# Tuning a minibinder against a helix-turn-helix domain protein

The target, a helix-turn-helix domain protein: MSSLSERIQFALDLRGMKQVDLAKRLNLSRSAISQIMAGKTKSFSAENALRMAKCLDINPYWLILGEGKPEFNSAGTPTPEAAEAASLIDQMPNQQRKMTLNIITQIMKPLDDV

The starting binder, a 91-residue miniprotein: SDHATMARLARNLKRRYPGKPERMYRAARRRARILSNEPLSPALEARVGVNFLRAFGIDAWREGDSVRVAGEDRPLTSASDVIAAVRRHAR

Co-folded model of the target and the binder:
Amino acid sequence: MSSLSERIQFALDLRGMKQVDLAKRLNLSRSAISQIMAGKTKSFSAENALRMAKCLDINPYWLILGEGKPEFNSAGTPTPEAAEAASLIDQMPNQQRKMTLNIITQIMKPLDDV
Amino acid sequence: SDHATMARLARNLKRRYPGKPERMYRAARRRARILSNEPLSPALEARVGVNFLRAFGIDAWREGDSVRVAGEDRPLTSASDVIAAVRRHAR
Repeated sequence: MSSLSERIQFALDLRGMKQVDLAKRLNLSRSAISQIMAGKTKSFSAENALRMAKCLDINPYWLILGEGKPEFNSAGTPTPEAAEAASLIDQMPNQQRKMTLNIITQIMKPLDDV
Repeated sequence: SDHATMARLARNLKRRYPGKPERMYRAARRRARILSNEPLSPALEARVGVNFLRAFGIDAWREGDSVRVAGEDRPLTSASDVIAAVRRHAR
């Protein structure tokens, strides 16, 4: 299980932010952010946790509890077919990936006649 | 998806560790473990390597538990081999 500080750093890297940027947005001192990253604060309030998750654009349940995924997506959990397709495409060189996506795109086009 | 998340992380980690591919690779491995919430499987290790190389514009893909690179006949199976490929192929 990852620690809170590991998940905060993960989110910073995901968003291309530095700890100083987060501290500034949350109006936290360098000492305060350092204590959070060291896991030494007992009083990390629910409000501060939600503000942090909003700032990082991250799932607050994942940030605080380590449960679920770091990002909410509108599609939710991918179907087994979508997961398998991603795995297969990942095993292709660039030209083959492009050809495969083009074929999928052609299949996905709606019928224009009616 | 986890694939898109890992790819984005690799690109941002490259910017964070300019000229430090060993540090970038270690950070990428840590992030993959955090995202999966599991010990790194050989398949996940290979995906880390693929996303690492792709962040440098290298045409790479996963073949089973190995990393393949365009223009090379042999699969890459270790972190040092993957890191060394940056020196051979990066622009």

The binder's first two helices meet target Glu6, Phe10, Asp13 and Leu14, along with a loop carrying Lys69, Pro70 and Glu71. Its third helix and first strand reach another stretch of the target, around Asp90 to Arg97.

All structures and binding effects here are model predictions, and experiments might show something different. Each design mutates the template, meaning the best binder so far, and is compared with it.

## 1. N12D and R62M

Binder Asn12 hydrogen-bonds to the backbone of target Asp13 and Leu14. Binder Arg62 forms a salt bridge with target Asp90, hydrogen-bonds to Ser87 and touches Gln91. What happens when they become aspartate and methionine?

The design is predicted to bind far more weakly, with no reliable binding arrangement. Aspartate lacks asparagine's hydrogen-bond donor and brings negative charge near target Asp13, while methionine cannot form a salt bridge. Either could be responsible.

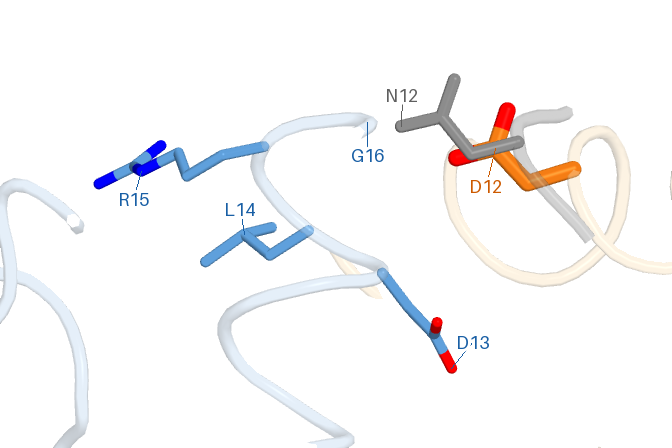
N12D beside target Asp13, Leu14, Arg15 and Gly16, with the old side chain gray, the new one orange and target residues blue. The close-ups each come from a single predicted structure, whose polar contacts are dashed; some don't hold up in repeat predictions, and the text doesn't count them.

## 2. R16L and R54K

Binder Arg16 pairs with target Asp13, and binder Arg54 pairs with target Asp90 while lying near the like-charged Arg97. How do leucine and lysine fare in their places?

Predicted binding is much weaker, and the model cannot place the binder with confidence. Leucine gives up the charge that complements target Asp13, a possible cost, but the two mutations cannot be separated here.

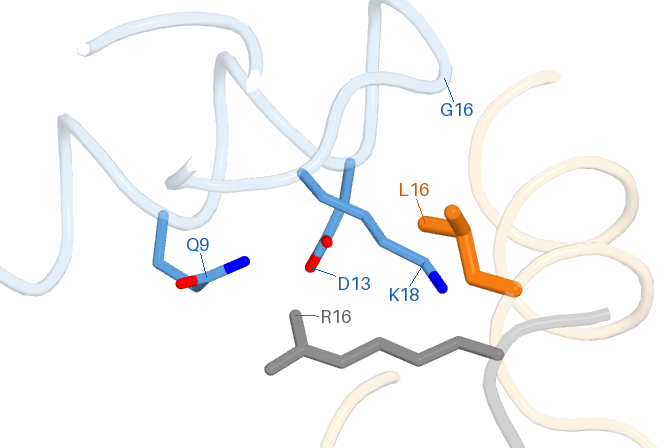
R16L with target Gln9, Asp13, Gly16 and Lys18.

## 3. L9N and R47L

Binder Leu9 rests against target Phe10, Asp13 and Leu14, and binder Arg47 makes a salt bridge with target Asp90. What follows from making the first polar and the second nonpolar?

This design is predicted to bind far more weakly, and its position on the target is uncertain. Asparagine is probably a poor match for the oily target Phe10 and Leu14, though the lost charge pair may also matter.

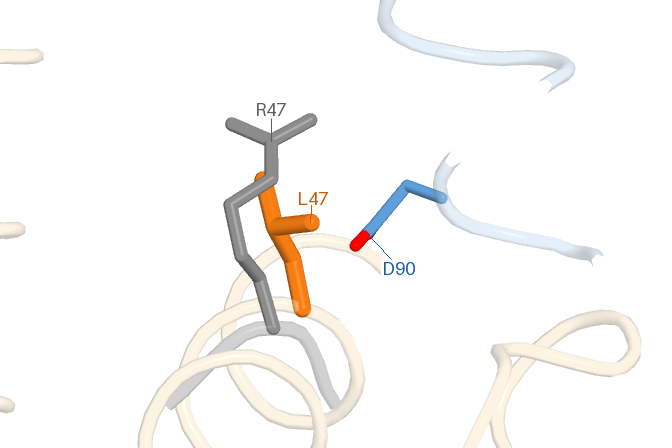
R47L near target Asp90, with the variant overlaid on the template's pose.

## 4. I34L

Binder Ile34, on the second helix, lies against target Ser2, Glu6 and Phe10. Does it matter if its isomer, leucine, stands in?

It does: the design is predicted to bind more weakly, without a dependable pose. Leucine is similarly hydrophobic but branches farther from the backbone, so this spot seems sensitive to shape.

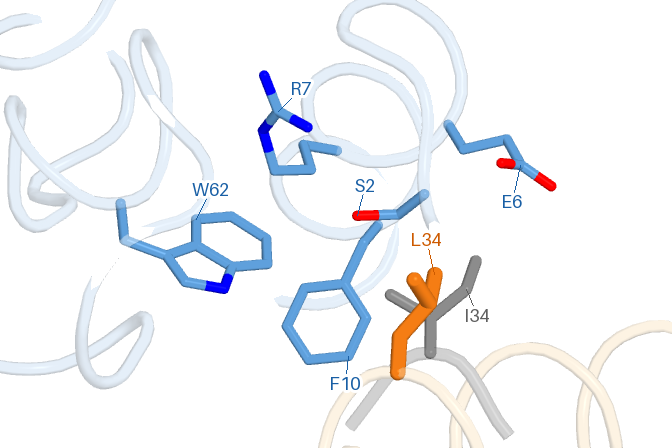
I34L among target Ser2, Glu6, Arg7, Phe10 and Trp62.

## 5. R54L

Binder Arg54 sits between the opposite charge of target Asp90 and the like charge of target Arg97. What does an uncharged leucine do here?

Predicted binding is about the same, and the template is retained. Leucine only grazes target Arg97, and binder Arg62 loses its hydrogen bond to target Ser87. Removing an attraction and a repulsion together may cancel out, or this region may contribute little.

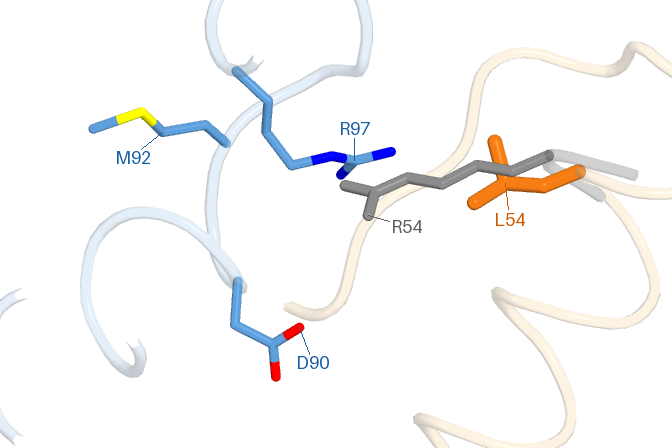
R54L with target Asp90, Met92 and Arg97.

## 6. D2N and I34F

Binder Asp2 forms a salt bridge with target Lys69, while binder Ile34 contacts target Ser2, Glu6 and Phe10. What comes of neutralizing one and making the other aromatic?

The pair is predicted to bind much more weakly, and no convincing complex emerges. Given the result with leucine, a bulky ring at position 34 is a plausible cause, although D2N is not tested alone.

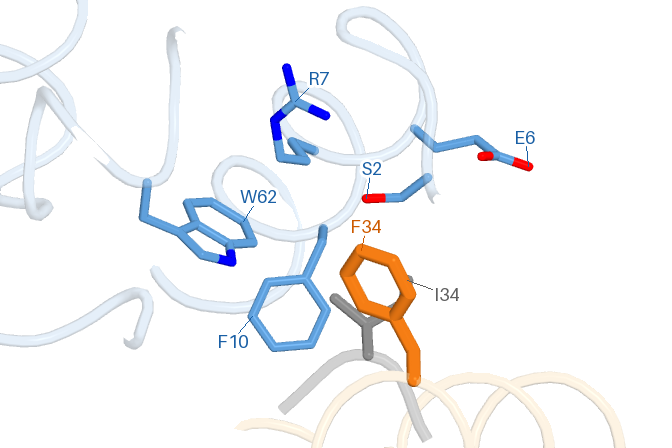
I34F among target Ser2, Glu6, Arg7, Phe10 and Trp62.

## 7. R31Y

Binder Arg31 leans on target Phe10 and makes a salt bridge with target Asp13. How does tyrosine compare?

The design is predicted to bind more tightly and becomes the template. Tyr31 packs against both target residues and hydrogen-bonds to Asp13. Binder Arg16 now also packs against target Asp13, while binder Arg8 loses contact with target Leu14. Tyrosine probably suits this mixed surface by offering a ring to the phenylalanine and a hydroxyl to the aspartate.

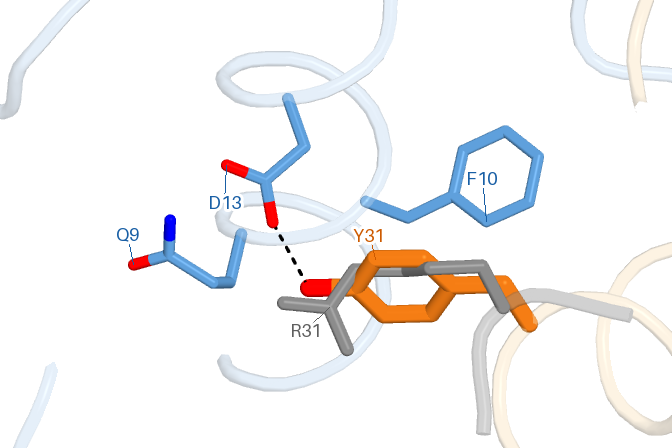
R31Y with target Gln9, Phe10 and Asp13.

## 8. L13I

Binder Leu13, on the first helix, sits against target Asp13. What changes when it becomes isoleucine?

The model predicts weaker binding. Isoleucine hardly reaches the aspartate, perhaps because its bulk lies closer to the backbone. Branching there also tends to suit a helix less well.

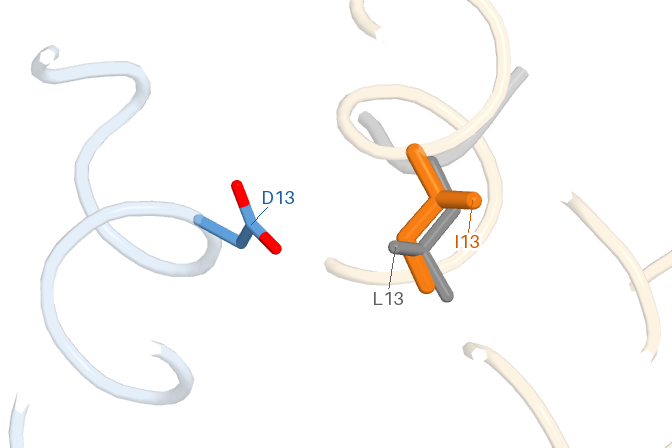
L13I beside target Asp13.

## 9. L13F and W61F

Binder Leu13 touches target Asp13, and binder Trp61 lies across target Gln91, Met92 and Pro93. What if both become phenylalanine?

Binding is predicted to be far weaker, with no trustworthy placement of the binder. A rigid ring may fit poorly where Leu13 sits, but the simultaneous change at position 61 leaves the cause open.

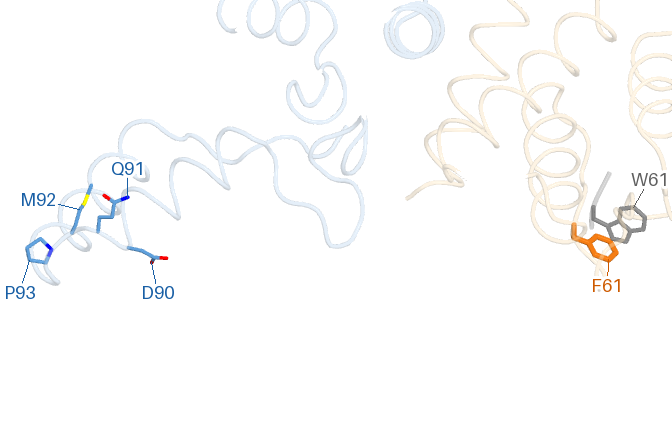
W61F with target Asp90, Gln91, Met92 and Pro93.

## 10. S1N and L13I

Binder Ser1 just brushes target Ser74, and binder Leu13 rests on target Asp13. How does L13I fare with an asparagine at the start of the chain?

The design is predicted to bind more weakly. Asn1 finds no lasting partner, Ile13 again scarcely touches target Asp13, and binder Arg16 stops packing against that aspartate. The resemblance to design 8 suggests that L13I is enough to explain the loss.

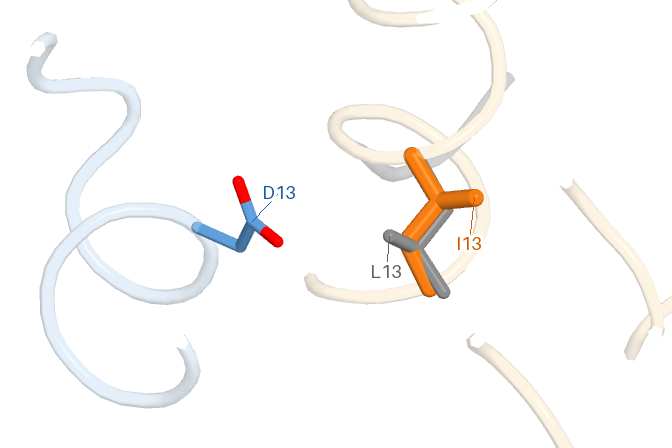
L13I next to target Asp13.

## 11. Y31M and D59E

Binder Tyr31 packs against target Phe10 and Asp13 and hydrogen-bonds to the latter. Binder Asp59 touches target Pro93 and hydrogen-bonds to the backbone of Asn94. What do methionine and glutamate bring?

They bring much weaker predicted binding and an unresolved pose. Unlike arginine or tyrosine, methionine has no donor for target Asp13, which may explain the drop. The longer acid at position 59 could contribute too.

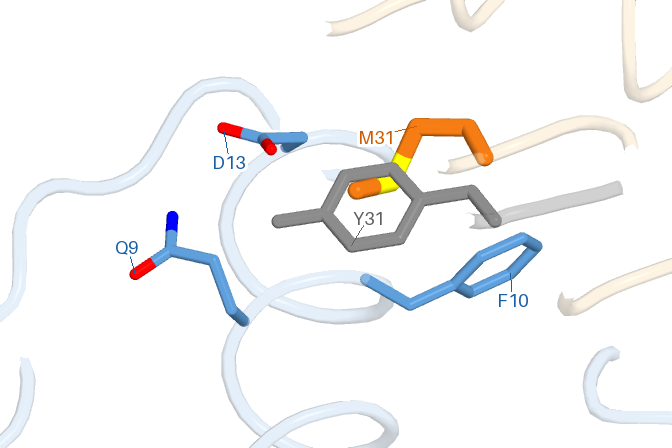
Y31M with target Gln9, Phe10 and Asp13.

## 12. R16L and R62K

Binder Arg16 both packs against and pairs with target Asp13, while binder Arg62 now rests on target Gln91. What is the effect of leucine and lysine?

This design is predicted to bind more weakly. Leu16 touches target Asp13 and Gly16 but makes no salt bridge, and Lys62 only skims target Asp90 and Gln91. Binder Thr5 gains contact with target Leu14. Both designs carrying R16L lose ground, which suggests that the charge matters, though neither isolates it.

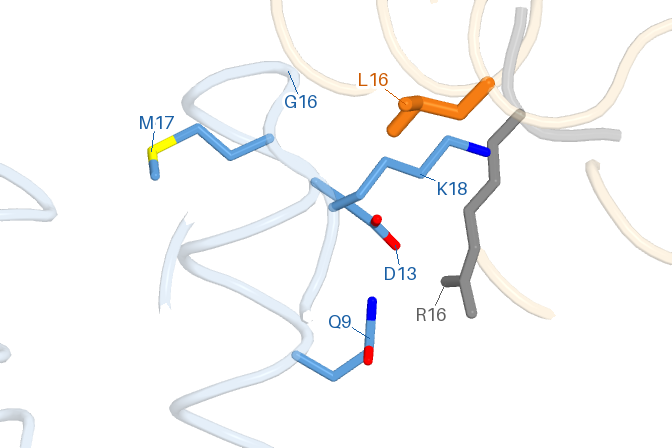
R16L with target Gln9, Asp13, Gly16, Met17 and Lys18.

## 13. L35W

Binder Leu35 packs against target Phe10 and Pro70, and its backbone hydrogen-bonds to target Lys69. What happens with the much larger tryptophan?

Weaker binding is predicted. Trp35 keeps both packing partners, but the backbone hydrogen bond disappears. The double ring may nudge the binder's backbone away from the target loop without gaining a partner in return.

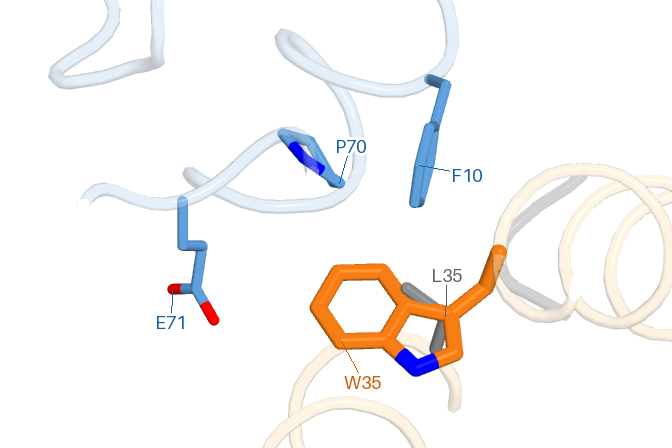
L35W with target Phe10, Pro70 and Glu71.

## 14. L35Y and S36Q

Binder Leu35 contacts target Phe10, Pro70 and, through its backbone, Lys69, which binder Ser36 only grazes. How do tyrosine and glutamine fare here?

Together they are predicted to bind more tightly, making this the new template. Tyr35 keeps the backbone bond, packs against target Phe10, Lys69, Pro70 and Glu71, and hydrogen-bonds to Glu71. Gln36 hydrogen-bonds to target Lys69.

Elsewhere, binder Thr5 and Arg8 gain packing on target Leu14, and Thr5 also on Glu71. Salt bridges from binder Asp2 to target Lys69 and from binder Arg8 to target Glu71 are lost. Fuller engagement of the loop probably outweighs these losses, though neither mutation can be credited alone.

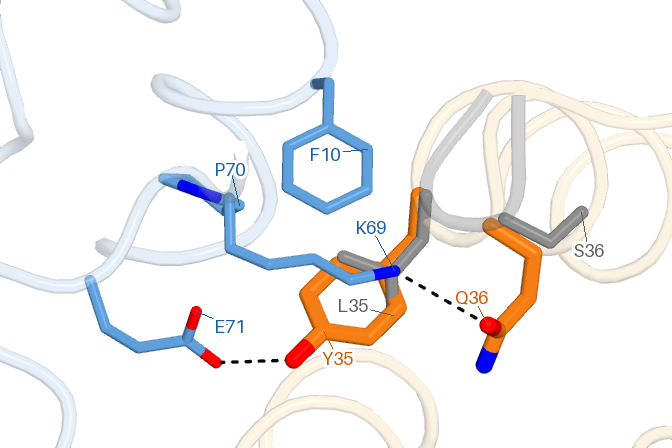
L35Y and S36Q with target Phe10, Lys69, Pro70 and Glu71.

## 15. A85L

Binder Ala85, on the fourth helix, has no lasting contact with the target. What does a larger hydrophobic side chain do there?

Predicted binding is essentially unchanged, so the template stays. Leu85 finds no steady partner either, presumably because it lies away from the interface.

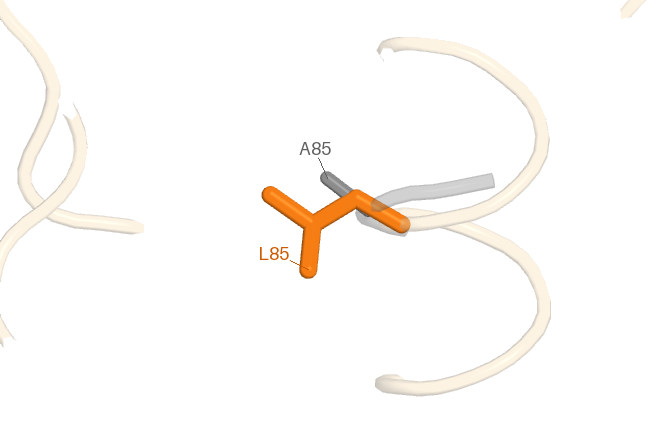
A85L, with no target residue close enough to be drawn.

## 16. R33M and W61T

Binder Arg33 forms a salt bridge with target Glu6, and binder Trp61 covers target Gln91, Met92 and Pro93. What results from substituting methionine and threonine?

The design is predicted to bind more tightly and takes over as the template. Neither new residue holds a steady target contact, but binder Arg30 now pairs with target Glu6. Binder His3 and Arg54 let go of target Asp90, and Arg54 no longer lies near the like-charged target Arg97.

The contacts do not clearly explain the gain. Possibly the binder settles better on the Phe10 surface once it releases the Asp90 region.

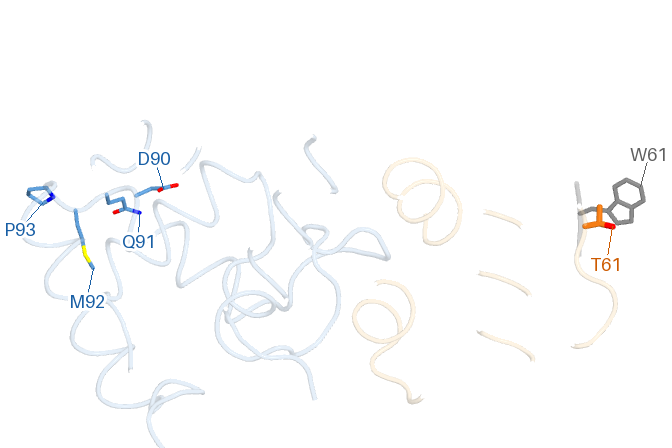
W61T with target Asp90, Gln91, Met92 and Pro93.

## 17. R30V and Y35E

Binder Arg30 pairs with target Glu6, while binder Tyr35 spans target Phe10 and the loop from Lys69 to Glu71. What do valine and glutamate do in these positions?

Predicted binding becomes far weaker, and the model settles on no clear arrangement. Valine cannot make the salt bridge, and glutamate replaces a ring with negative charge near target Glu71. Either or both could account for the loss.

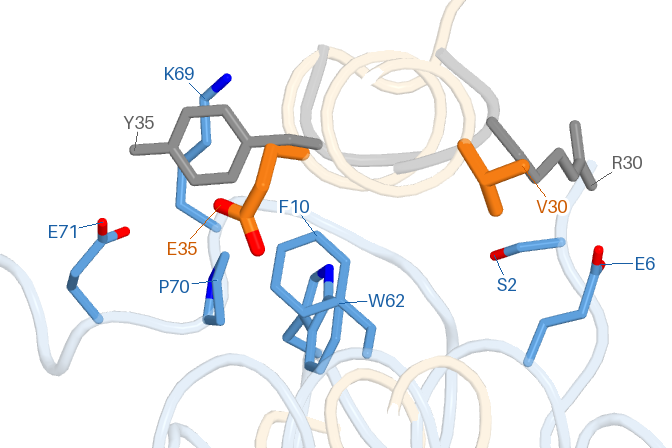
Y35E and R30V, overlaid on the template's pose, with target Ser2, Glu6, Phe10, Trp62, Lys69, Pro70 and Glu71.

## 18. R16W and I34F

Binder Arg16 pairs with and packs against target Asp13, and binder Ile34 meets target Ser2, Glu6 and Phe10. How does the interface respond to two aromatic replacements?

The design is predicted to bind much more weakly, with its placement left in doubt. Tryptophan removes the charge pair, and phenylalanine may crowd the spot that isoleucine fills. This agrees with earlier designs at both positions without singling out either.

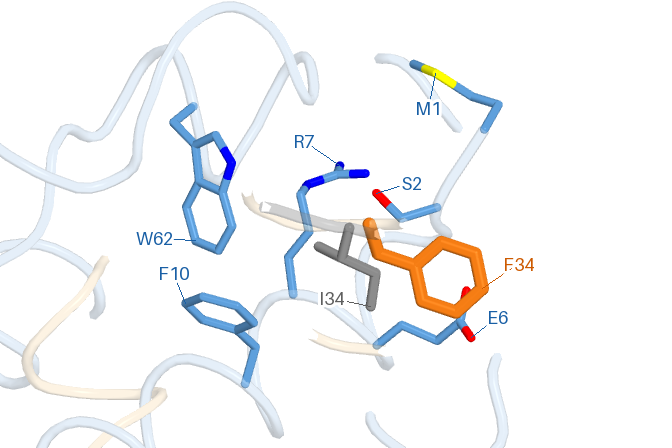
I34F, overlaid on the template's pose, with target Met1, Ser2, Glu6, Arg7, Phe10 and Trp62.

## What this target wants from a binder

Design 16 is the best overall, carrying R31Y, R33M, L35Y, S36Q and W61T. It has a confidently modelled interface and is predicted to bind far more tightly than the starting binder.

Its sequence: SDHATMARLARNLKRRYPGKPERMYRAARRYAMIYQNEPLSPALEARVGVNFLRAFGIDATREGDSVRVAGEDRPLTSASDVIAAVRRHAR

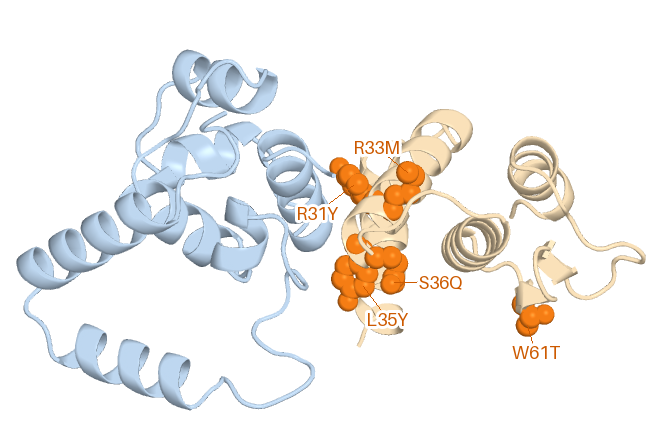
The whole final complex, with the target pale blue, the binder pale orange and side chains that differ from the start as orange spheres.

The predictions favor an interface carried by the binder's first two helices and centered on target Phe10 and Asp13. Binder Leu9 and Ile34 supply hydrophobic packing around target Phe10. Tyrosines at binder positions 31 and 35 add rings against it while hydrogen-bonding to target Asp13 and Glu71, respectively.

Around this core, the favored binder offers arginines at 16 and 30 to target Asp13 and Glu6, and leucine at 13 for packing against Asp13. Neutral polar side chains complete the fit: binder Asn12 bonds to the target's backbone, Gln36 to target Lys69, and Thr5 to target Glu71. Contact with the target's Asp90 region appears dispensable.

Single mutations argue against leucine at binder position 34, isoleucine at 13 and tryptophan at 35. Less certainly, since the evidence comes from paired mutations, the predictions disfavor phenylalanine at 13 or 34, acids at 12 or 35, asparagine at 9, methionine at 31, and losing the positive charge at 16 or 30.